Designing a minibinder for a Mucilaginibacter nucleotidyltransferase domain-containing protein

How can a small helical protein cover oily side chains while also satisfying the charged groups and exposed backbone around them? That is the problem posed by this site on a nucleotidyltransferase domain-containing protein from Mucilaginibacter, where aromatic and aliphatic residues lie close to several carboxylates.

Target sequence: MDAIVADNLEEIKLLMQKHGVVKASLFGSAAKDTMTAESDVDFLVNFDSGLSIAEYGDNYFELIYALENLLQREVEIIAEKTLSNPYLIESINNSKVSLL

Starting binder, 71 residues: QEEEEEEEDDEGLTEEELRRRRRRRYRRRLYRRGKKAFLQYMKEQGASKEEQRFYMDIFFPKMAAFLKRQQ

Here is the predicted structure of the unmutated complex.
């Protein structure tokens, strides 16, 4: 796990929970310790199914904004339920590190 | 995995132009992923086609503007 995530882990978890995330994993270069200056930070998340449609829409993007501000780099959020590509799923599962 | 931008052969670009192009590609990926996730969630919540269209028409343009402002 890259230091950018490890050093901010508690804030990341609080932001996730504040925005209705009930499960989160780090994957990609940050999880594999292969980050460069140009790497984004990749998160796989599950949102609470109790969120209203409006809350989901707001929380999805507000979480990205909050994490970009915290980590000072580009962040990608993938909702786990949208995954369908088996090669991507396998790649994520091979590298992911649980955060929540 | 799918190429969002067709043109990748931008030899001779300055560092600033390359950064701007990367930000544009990032913003488009964010928009596409967010749209997909939002559509999936609305279907899971049982939203009608009319409700889905309503939320899509309202939220995604606002999200795109929001992402541009964070720079």

The structures and binding effects described here are all computed, and none is measured. The binder meets the site with two helices joined by a loop. Each round alters the current lead, meaning the best design so far. Target residues are always labelled as such, and all others belong to the binder.

1. How would you describe the impact of p.Tyr26Phe + p.Met63Leu on binding? Prediction: Negligible, most likely. In helix 1, Phe26 still rests against target Glu74 and Val75 but lacks the tyrosine's hydrogen bonds to target Glu68 and the Val75 backbone. In helix 2, Leu63 takes over methionine's contact with target Phe61. The retained packing may explain the tolerance. The starting design remains the current lead.

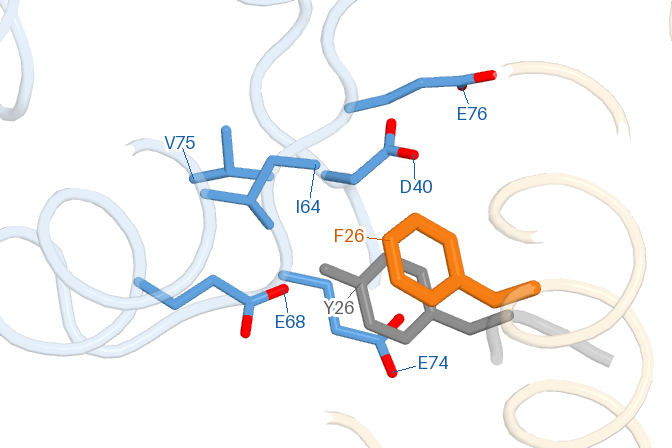
Close-up of p.Tyr26Phe, with the old side chain gray, the new one orange, and target residues including Glu68, Glu74 and Val75 blue. Only one of the repeated predictions is pictured each time, with dashes for its possible hydrogen bonds; the text follows the consensus of the predictions, so the two can differ.

2. Does the p.Tyr26Arg variant gain or lose affinity compared with the current lead? Prediction: It gains affinity. Arginine keeps the hydrogen bond to the target Val75 backbone and, unlike neutral tyrosine, forms salt bridges with target Glu68, Glu74 and Glu76. A long, positively charged side chain probably suits this acidic cluster, even though Leu30 loses contact with target Ile64. The substitution is carried forward.

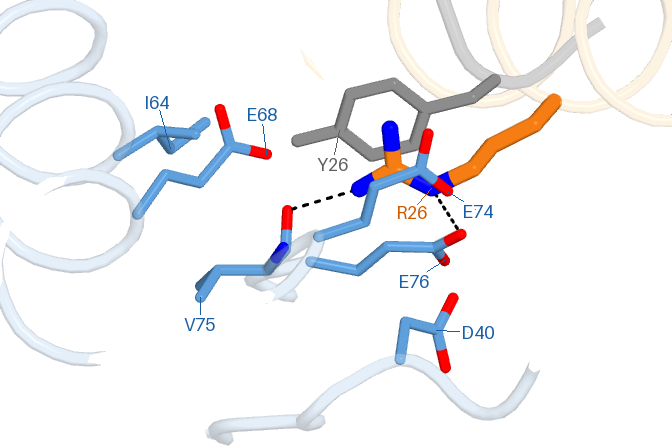
p.Tyr26Arg beside target Glu68, Glu74, Val75 and Glu76.

3. Does p.Phe59Gly + p.Lys62Arg make this a better binder? Prediction: No, it is about the same. Helix 2 gives up Phe59's contact with target Phe61 and Lys62's salt bridge to target Asp58. Neighbours may compensate, since Phe60 now meets target Phe61, while Met63 moves from that ring to target Ala54 and Gly57.

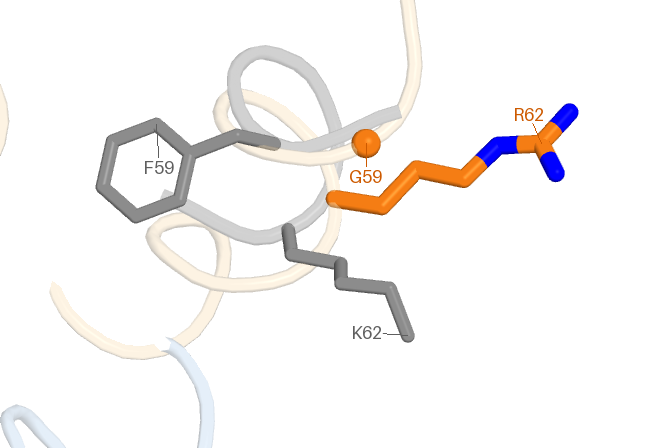
p.Phe59Gly + p.Lys62Arg, with the old binder laid onto the new pose and no target residue near enough to draw.

4. Which better describes the p.Tyr55Phe variant: a stronger binder than the current lead, or a weaker one? Prediction: Neither; it binds about equally. Either ring at this helix 2 position lies against target Ile53, which suggests that the tyrosine hydroxyl contributes little.

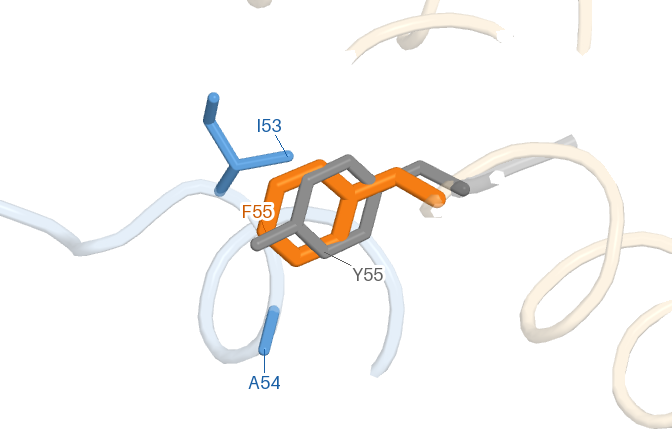
p.Tyr55Phe beside target Ile53 and Ala54.

5. How would you describe the impact of p.Ala47Leu + p.Tyr55Glu on binding? Prediction: Positive, most likely. In the loop, Ala47 only grazes target Ile53, whereas the longer leucine settles against it. Glu55 maintains the contact that tyrosine makes with the same residue. Better burial of this hydrophobic side chain is a plausible reason, although neither substitution is tested alone. Both are carried forward.

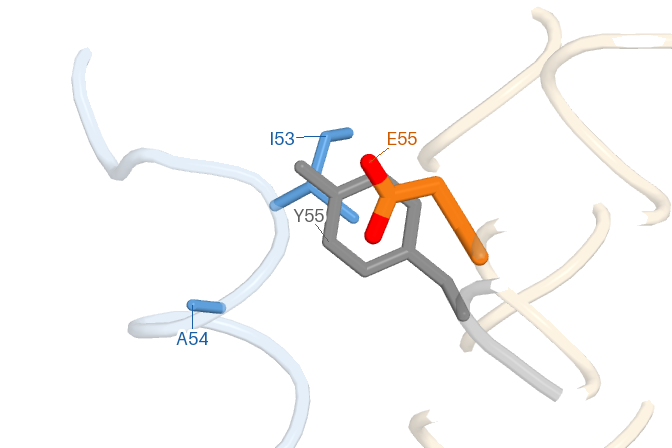
p.Tyr55Glu beside target Ile53 and Ala54.

6. Does the p.Arg23Lys + p.Ala37Gly variant gain or lose affinity compared with the current lead? Prediction: It loses affinity. Both positions lie in helix 1, where neither arginine nor lysine at 23 holds a lasting contact. Ala37 nestles against target Tyr56 and Tyr60, and glycine trades that packing for a backbone hydrogen bond to target Tyr56. The missing methyl group and glycine's poor helix propensity could explain the loss, but the pair is not separated.

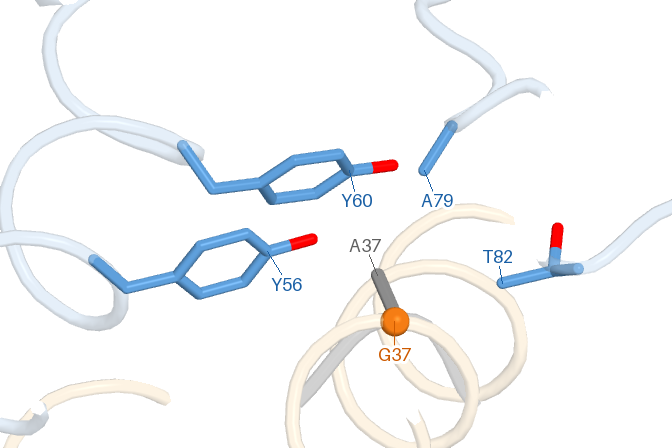
p.Ala37Gly among target Tyr56, Tyr60, Ala79 and Thr82.

7. Does p.Arg22Lys make this a better binder? Prediction: No, it is essentially unchanged. Arg22, in helix 1, only brushes target Glu38, and lysine is similarly marginal beside target Glu38 and Glu74. The charge is preserved, and there seems to be little contact to lose.

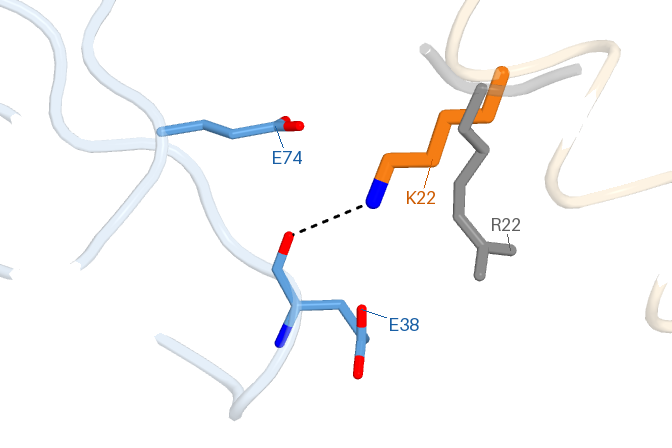
p.Arg22Lys near target Glu38 and Glu74.

8. Is the p.Ala37Ile variant a stronger binder than the current lead, or a weaker one? Prediction: A far weaker one. Isoleucine retains contact with target Tyr56 and Tyr60 and also reaches target Ala79 and Thr82, while Tyr41 loses its hydrogen bond to the target Asp48 backbone. More contact need not mean a better fit: the bulky, beta-branched side chain probably crowds a space suited to alanine.

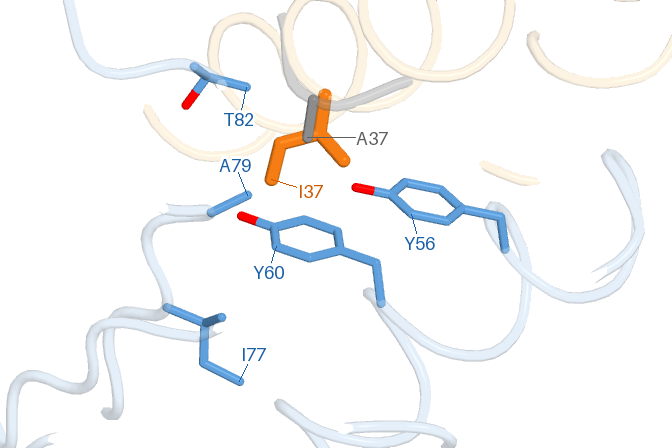
p.Ala37Ile among target Tyr56, Tyr60, Ala79 and Thr82.

9. How would you describe the impact of p.Arg26His + p.Gln45Asn on binding? Prediction: Negative, most likely. Histidine, shorter and mostly neutral, offers a hydrogen bond to target Glu68 in place of arginine's salt bridges. Further along helix 1, Asn45 still touches target Ile53 but lacks glutamine's hydrogen bond to the target Ser49 backbone. Tyr41 also loses some contacts with that target loop. Reduced reach at either position could be responsible.

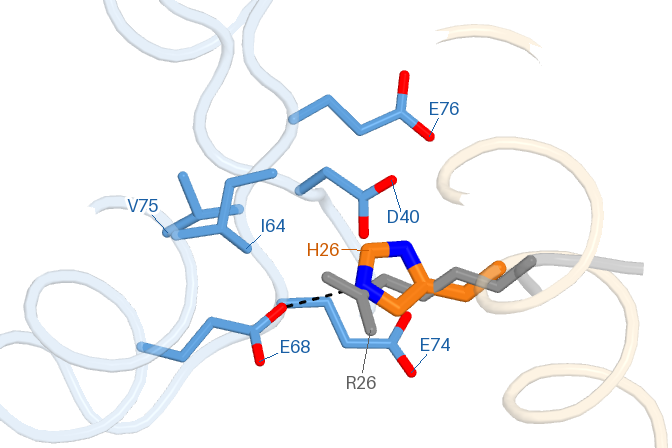
p.Arg26His beside target Glu68, Glu74 and Glu76.

10. Does the p.Tyr41Val + p.Met63Thr variant gain or lose affinity compared with the current lead? Prediction: It loses a great deal. Tyr41, in helix 1, hydrogen-bonds to the backbone of target Asp48, Ser49 and Leu51 and lies against target Ser49, Leu51, Ile53 and Tyr56. Valine keeps only the last of these contacts, and Leu47 parts from target Ile53. Thr63 still meets target Phe61, so the missing tyrosine is the likelier cause, though unproven.

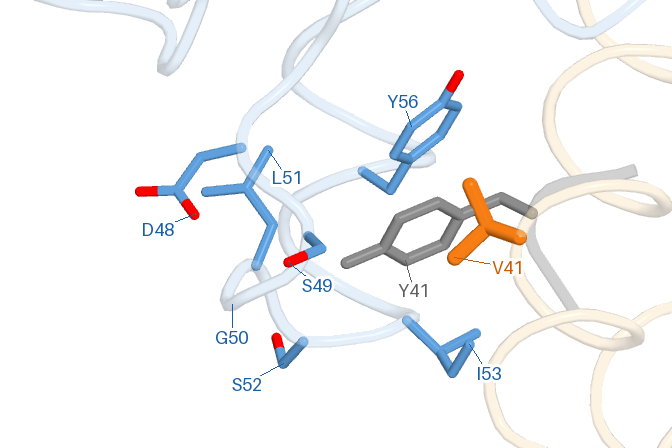
p.Tyr41Val beside target Asp48, Ser49, Leu51, Ile53 and Tyr56.

11. Does p.Lys36Glu + p.Ala37Leu make this a better binder? Prediction: No, a worse one. Lys36, in helix 1, leans on target Thr82 and hydrogen-bonds to its backbone, whereas glutamate hardly reaches it. Leu37 adds contact with target Ala79, and Tyr41 again loses its bond to target Asp48. Crowding at 37 may contribute, as may the loss of lysine's hydrogen bond.

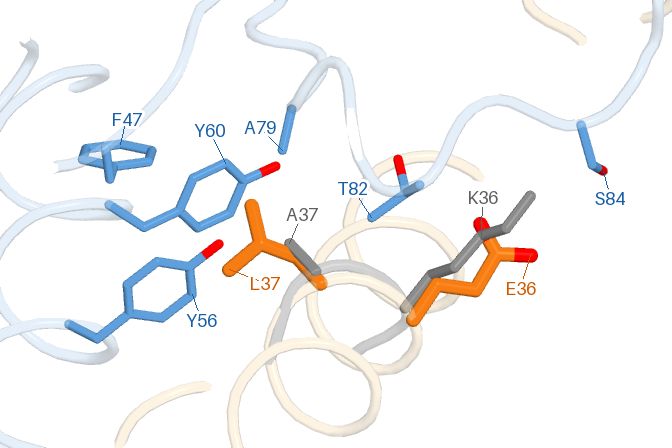
p.Lys36Glu + p.Ala37Leu near target Tyr56, Tyr60, Ala79 and Thr82.

12. Is the p.Leu67Ile + p.Gln70Ser variant a stronger binder than the current lead, or a weaker one? Prediction: A stronger binder. Near the end of helix 2, Leu67 has no consistent partner, but isoleucine packs against target Phe61. Position 70 stays peripheral, with glutamine skimming target Tyr65 and Glu68 and serine only the latter. Extra cover for the aromatic ring may help, although the effects are not separated. Both substitutions are carried forward.

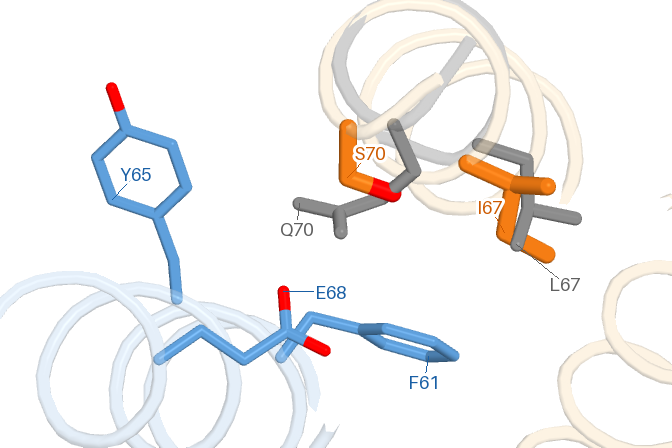
p.Leu67Ile + p.Gln70Ser near target Phe61, Tyr65 and Glu68.

13. How would you describe the impact of p.Lys62Arg on binding? Prediction: Negligible, most likely. Here arginine preserves lysine's salt bridge with target Asp58, as expected when one long cation replaces another. Nearby Phe66 exchanges some of its contacts without evident net benefit.

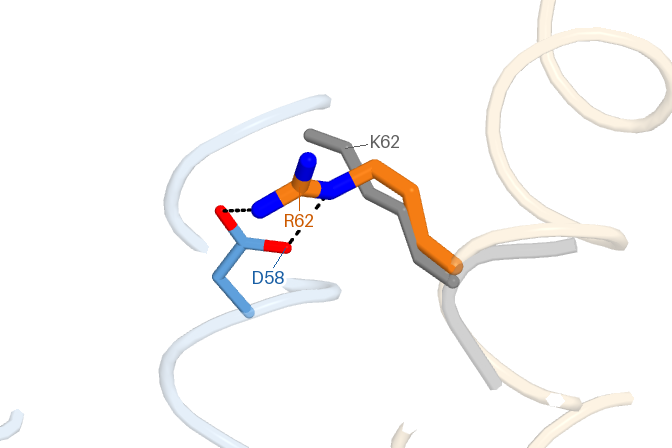
p.Lys62Arg beside target Asp58.

14. Does the p.Gly34Glu + p.Tyr41Trp variant gain or lose affinity compared with the current lead? Prediction: It loses heavily. The binder cannot be placed reliably on the target, so no new contacts are available to explain this. In the current lead, Gly34 of helix 1 sits just within reach of target Tyr60 and Phe61, and Tyr41 fits against a target loop. Larger side chains might be hard to accommodate at either position.

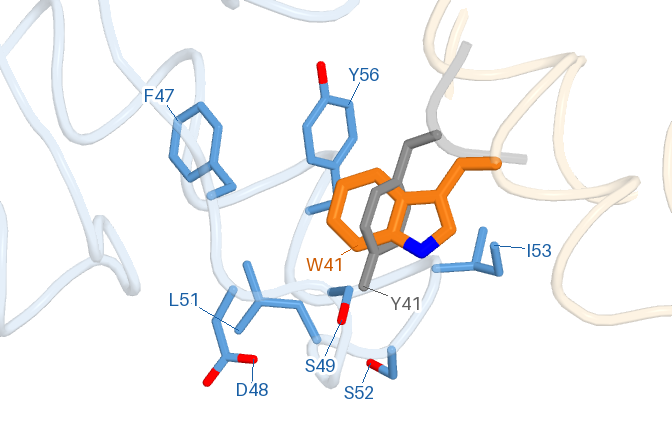
p.Tyr41Trp with target Asp48, Ser49, Leu51, Ile53 and Tyr56.

15. Does p.Arg26Asp + p.Glu44Val make this a better binder? Prediction: No, a much worse one. Asp26 forfeits arginine's salt bridges and puts a negative charge near target Glu74. Val44, in helix 1, touches target Thr82 instead of pairing with target Lys81. The binder shifts, Arg29 changes acidic partners, and Arg33 loses its bridge to target Glu76. Charge repulsion plausibly contributes, though both substitutions remove ion pairs.

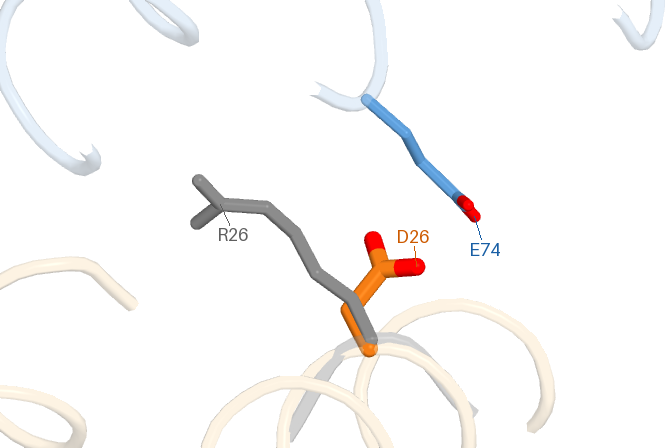
p.Arg26Asp near target Glu74, with the old binder laid onto the new pose.

16. Is the p.Arg22Leu + p.Phe66Ile variant a stronger binder than the current lead, or a weaker one? Prediction: A weaker one. Leu22 gives up only a glancing contact with target Glu38. In helix 2, Phe66 spans target Phe61, Ile64 and Tyr65, but the smaller isoleucine misses target Ile64. Ser70 gains a hydrogen bond to target Tyr65, while Arg69 loses its bridge to target Glu62. Reduced hydrophobic cover may matter, as may the charge removed at 22.

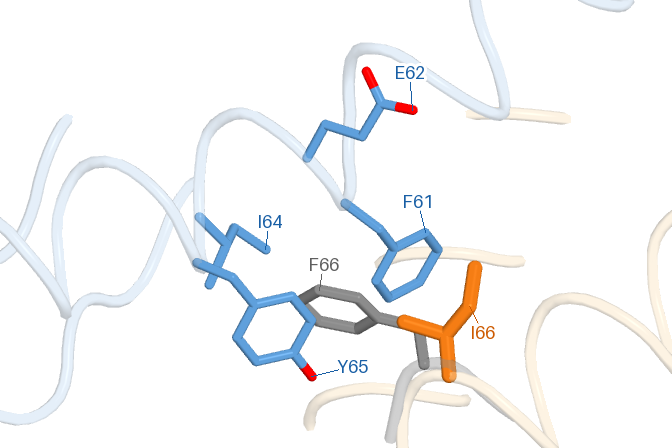
p.Phe66Ile beside target Phe61, Glu62, Ile64 and Tyr65.

17. How would you describe the impact of p.Glu44Asp on binding? Prediction: Negligible, most likely. Glutamate forms a salt bridge with target Lys81, which the shorter aspartate scarcely reaches. That bridge therefore appears dispensable, at least while the negative charge remains.

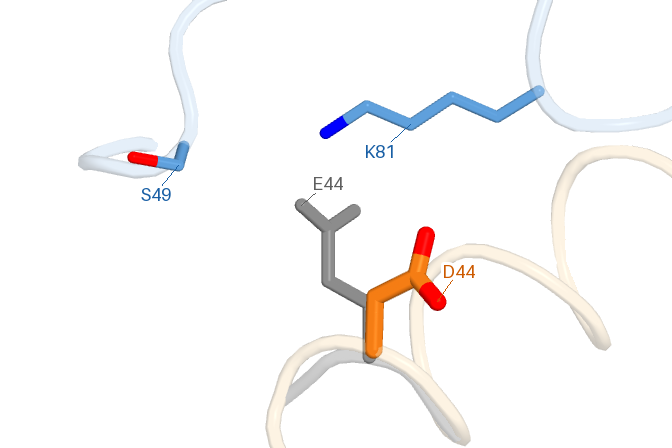
p.Glu44Asp near target Ser49 and Lys81.

18. Does the p.Arg29Leu + p.Arg69Leu variant gain or lose affinity compared with the current lead? Prediction: Neither; affinity is roughly conserved. Helix 1 loses Arg29's salt bridges to target Asp40 and Glu76, and helix 2 loses Arg69's to target Glu62. Arg26 also stops pairing with target Glu74. The contacts do not explain this tolerance, though ion pairs often barely repay the cost of shedding water.

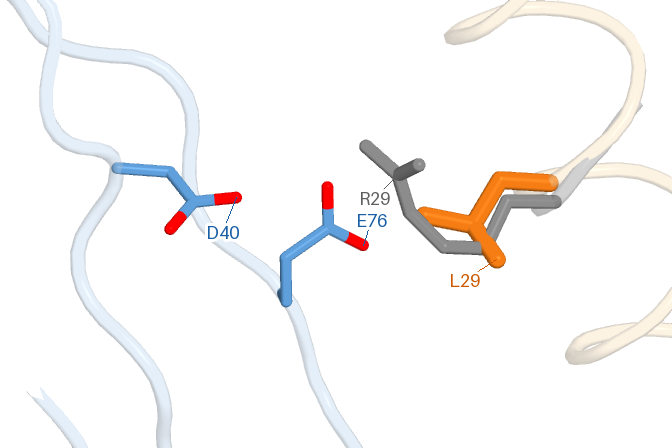
p.Arg29Leu near target Asp40 and Glu76.

19. Does p.Tyr41Phe + p.Lys62Pro make this a better binder? Prediction: No, a far worse one. Phe41 preserves the ring's packing but, lacking a hydroxyl, loses the hydrogen bonds to the target loop backbone. Pro62 removes the bridge to target Asp58 and may distort helix 2, where Phe59 and Met63 both leave target Phe61. Either substitution could account for much of the loss.

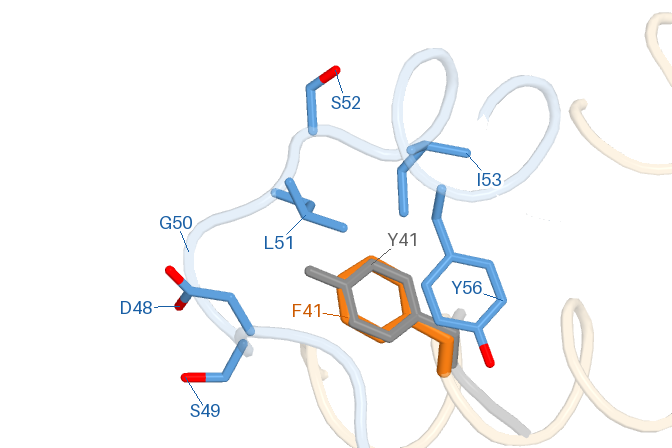
p.Tyr41Phe beside target Asp48, Ser49, Leu51, Ile53 and Tyr56.

The best design overall comes from round 12. It carries p.Tyr26Arg + p.Ala47Leu + p.Tyr55Glu + p.Leu67Ile + p.Gln70Ser, has a confidently modelled interface, and is predicted to bind far better than the starting design.

Final sequence: QEEEEEEEDDEGLTEEELRRRRRRRRRRRLYRRGKKAFLQYMKEQGLSKEEQRFEMDIFFPKMAAFIKRSQ

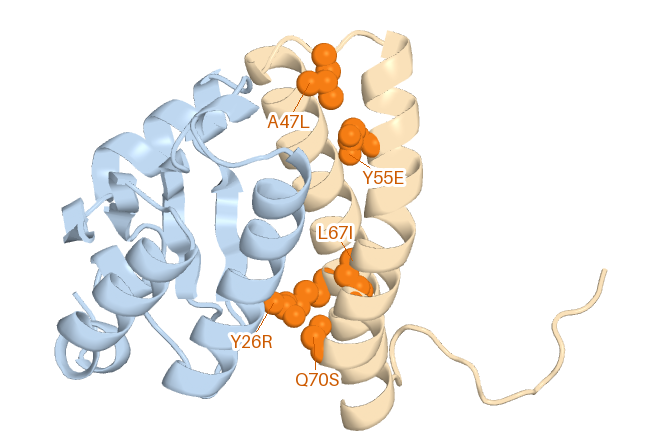
The whole final complex, with the target pale blue, the binder pale orange, and side chains that differ from the start as orange spheres.

What does this target want from a binder? Along helix 1, the predictions favor arginine at 26, facing target Glu68, Glu74 and Glu76, the only gain traced to a single substitution. They favor a small alanine at 37 against target Tyr56 and Tyr60. They also favor tyrosine at 41, which combines ring packing with hydrogen bonds to the target loop backbone, although every replacement there comes with a second substitution.

Elsewhere, the predictions favor hydrophobic cover, with Leu47 on target Ile53 and with Phe66 and Ile67 around target Phe61, again on evidence from paired substitutions. They are more permissive at 55 and about the salt bridges made from 29, 44, 62 and 69. They argue against extra bulk at 37 and, less directly, against glycine there, histidine or negative charge at 26, any of the tested replacements for Tyr41, and proline within helix 2.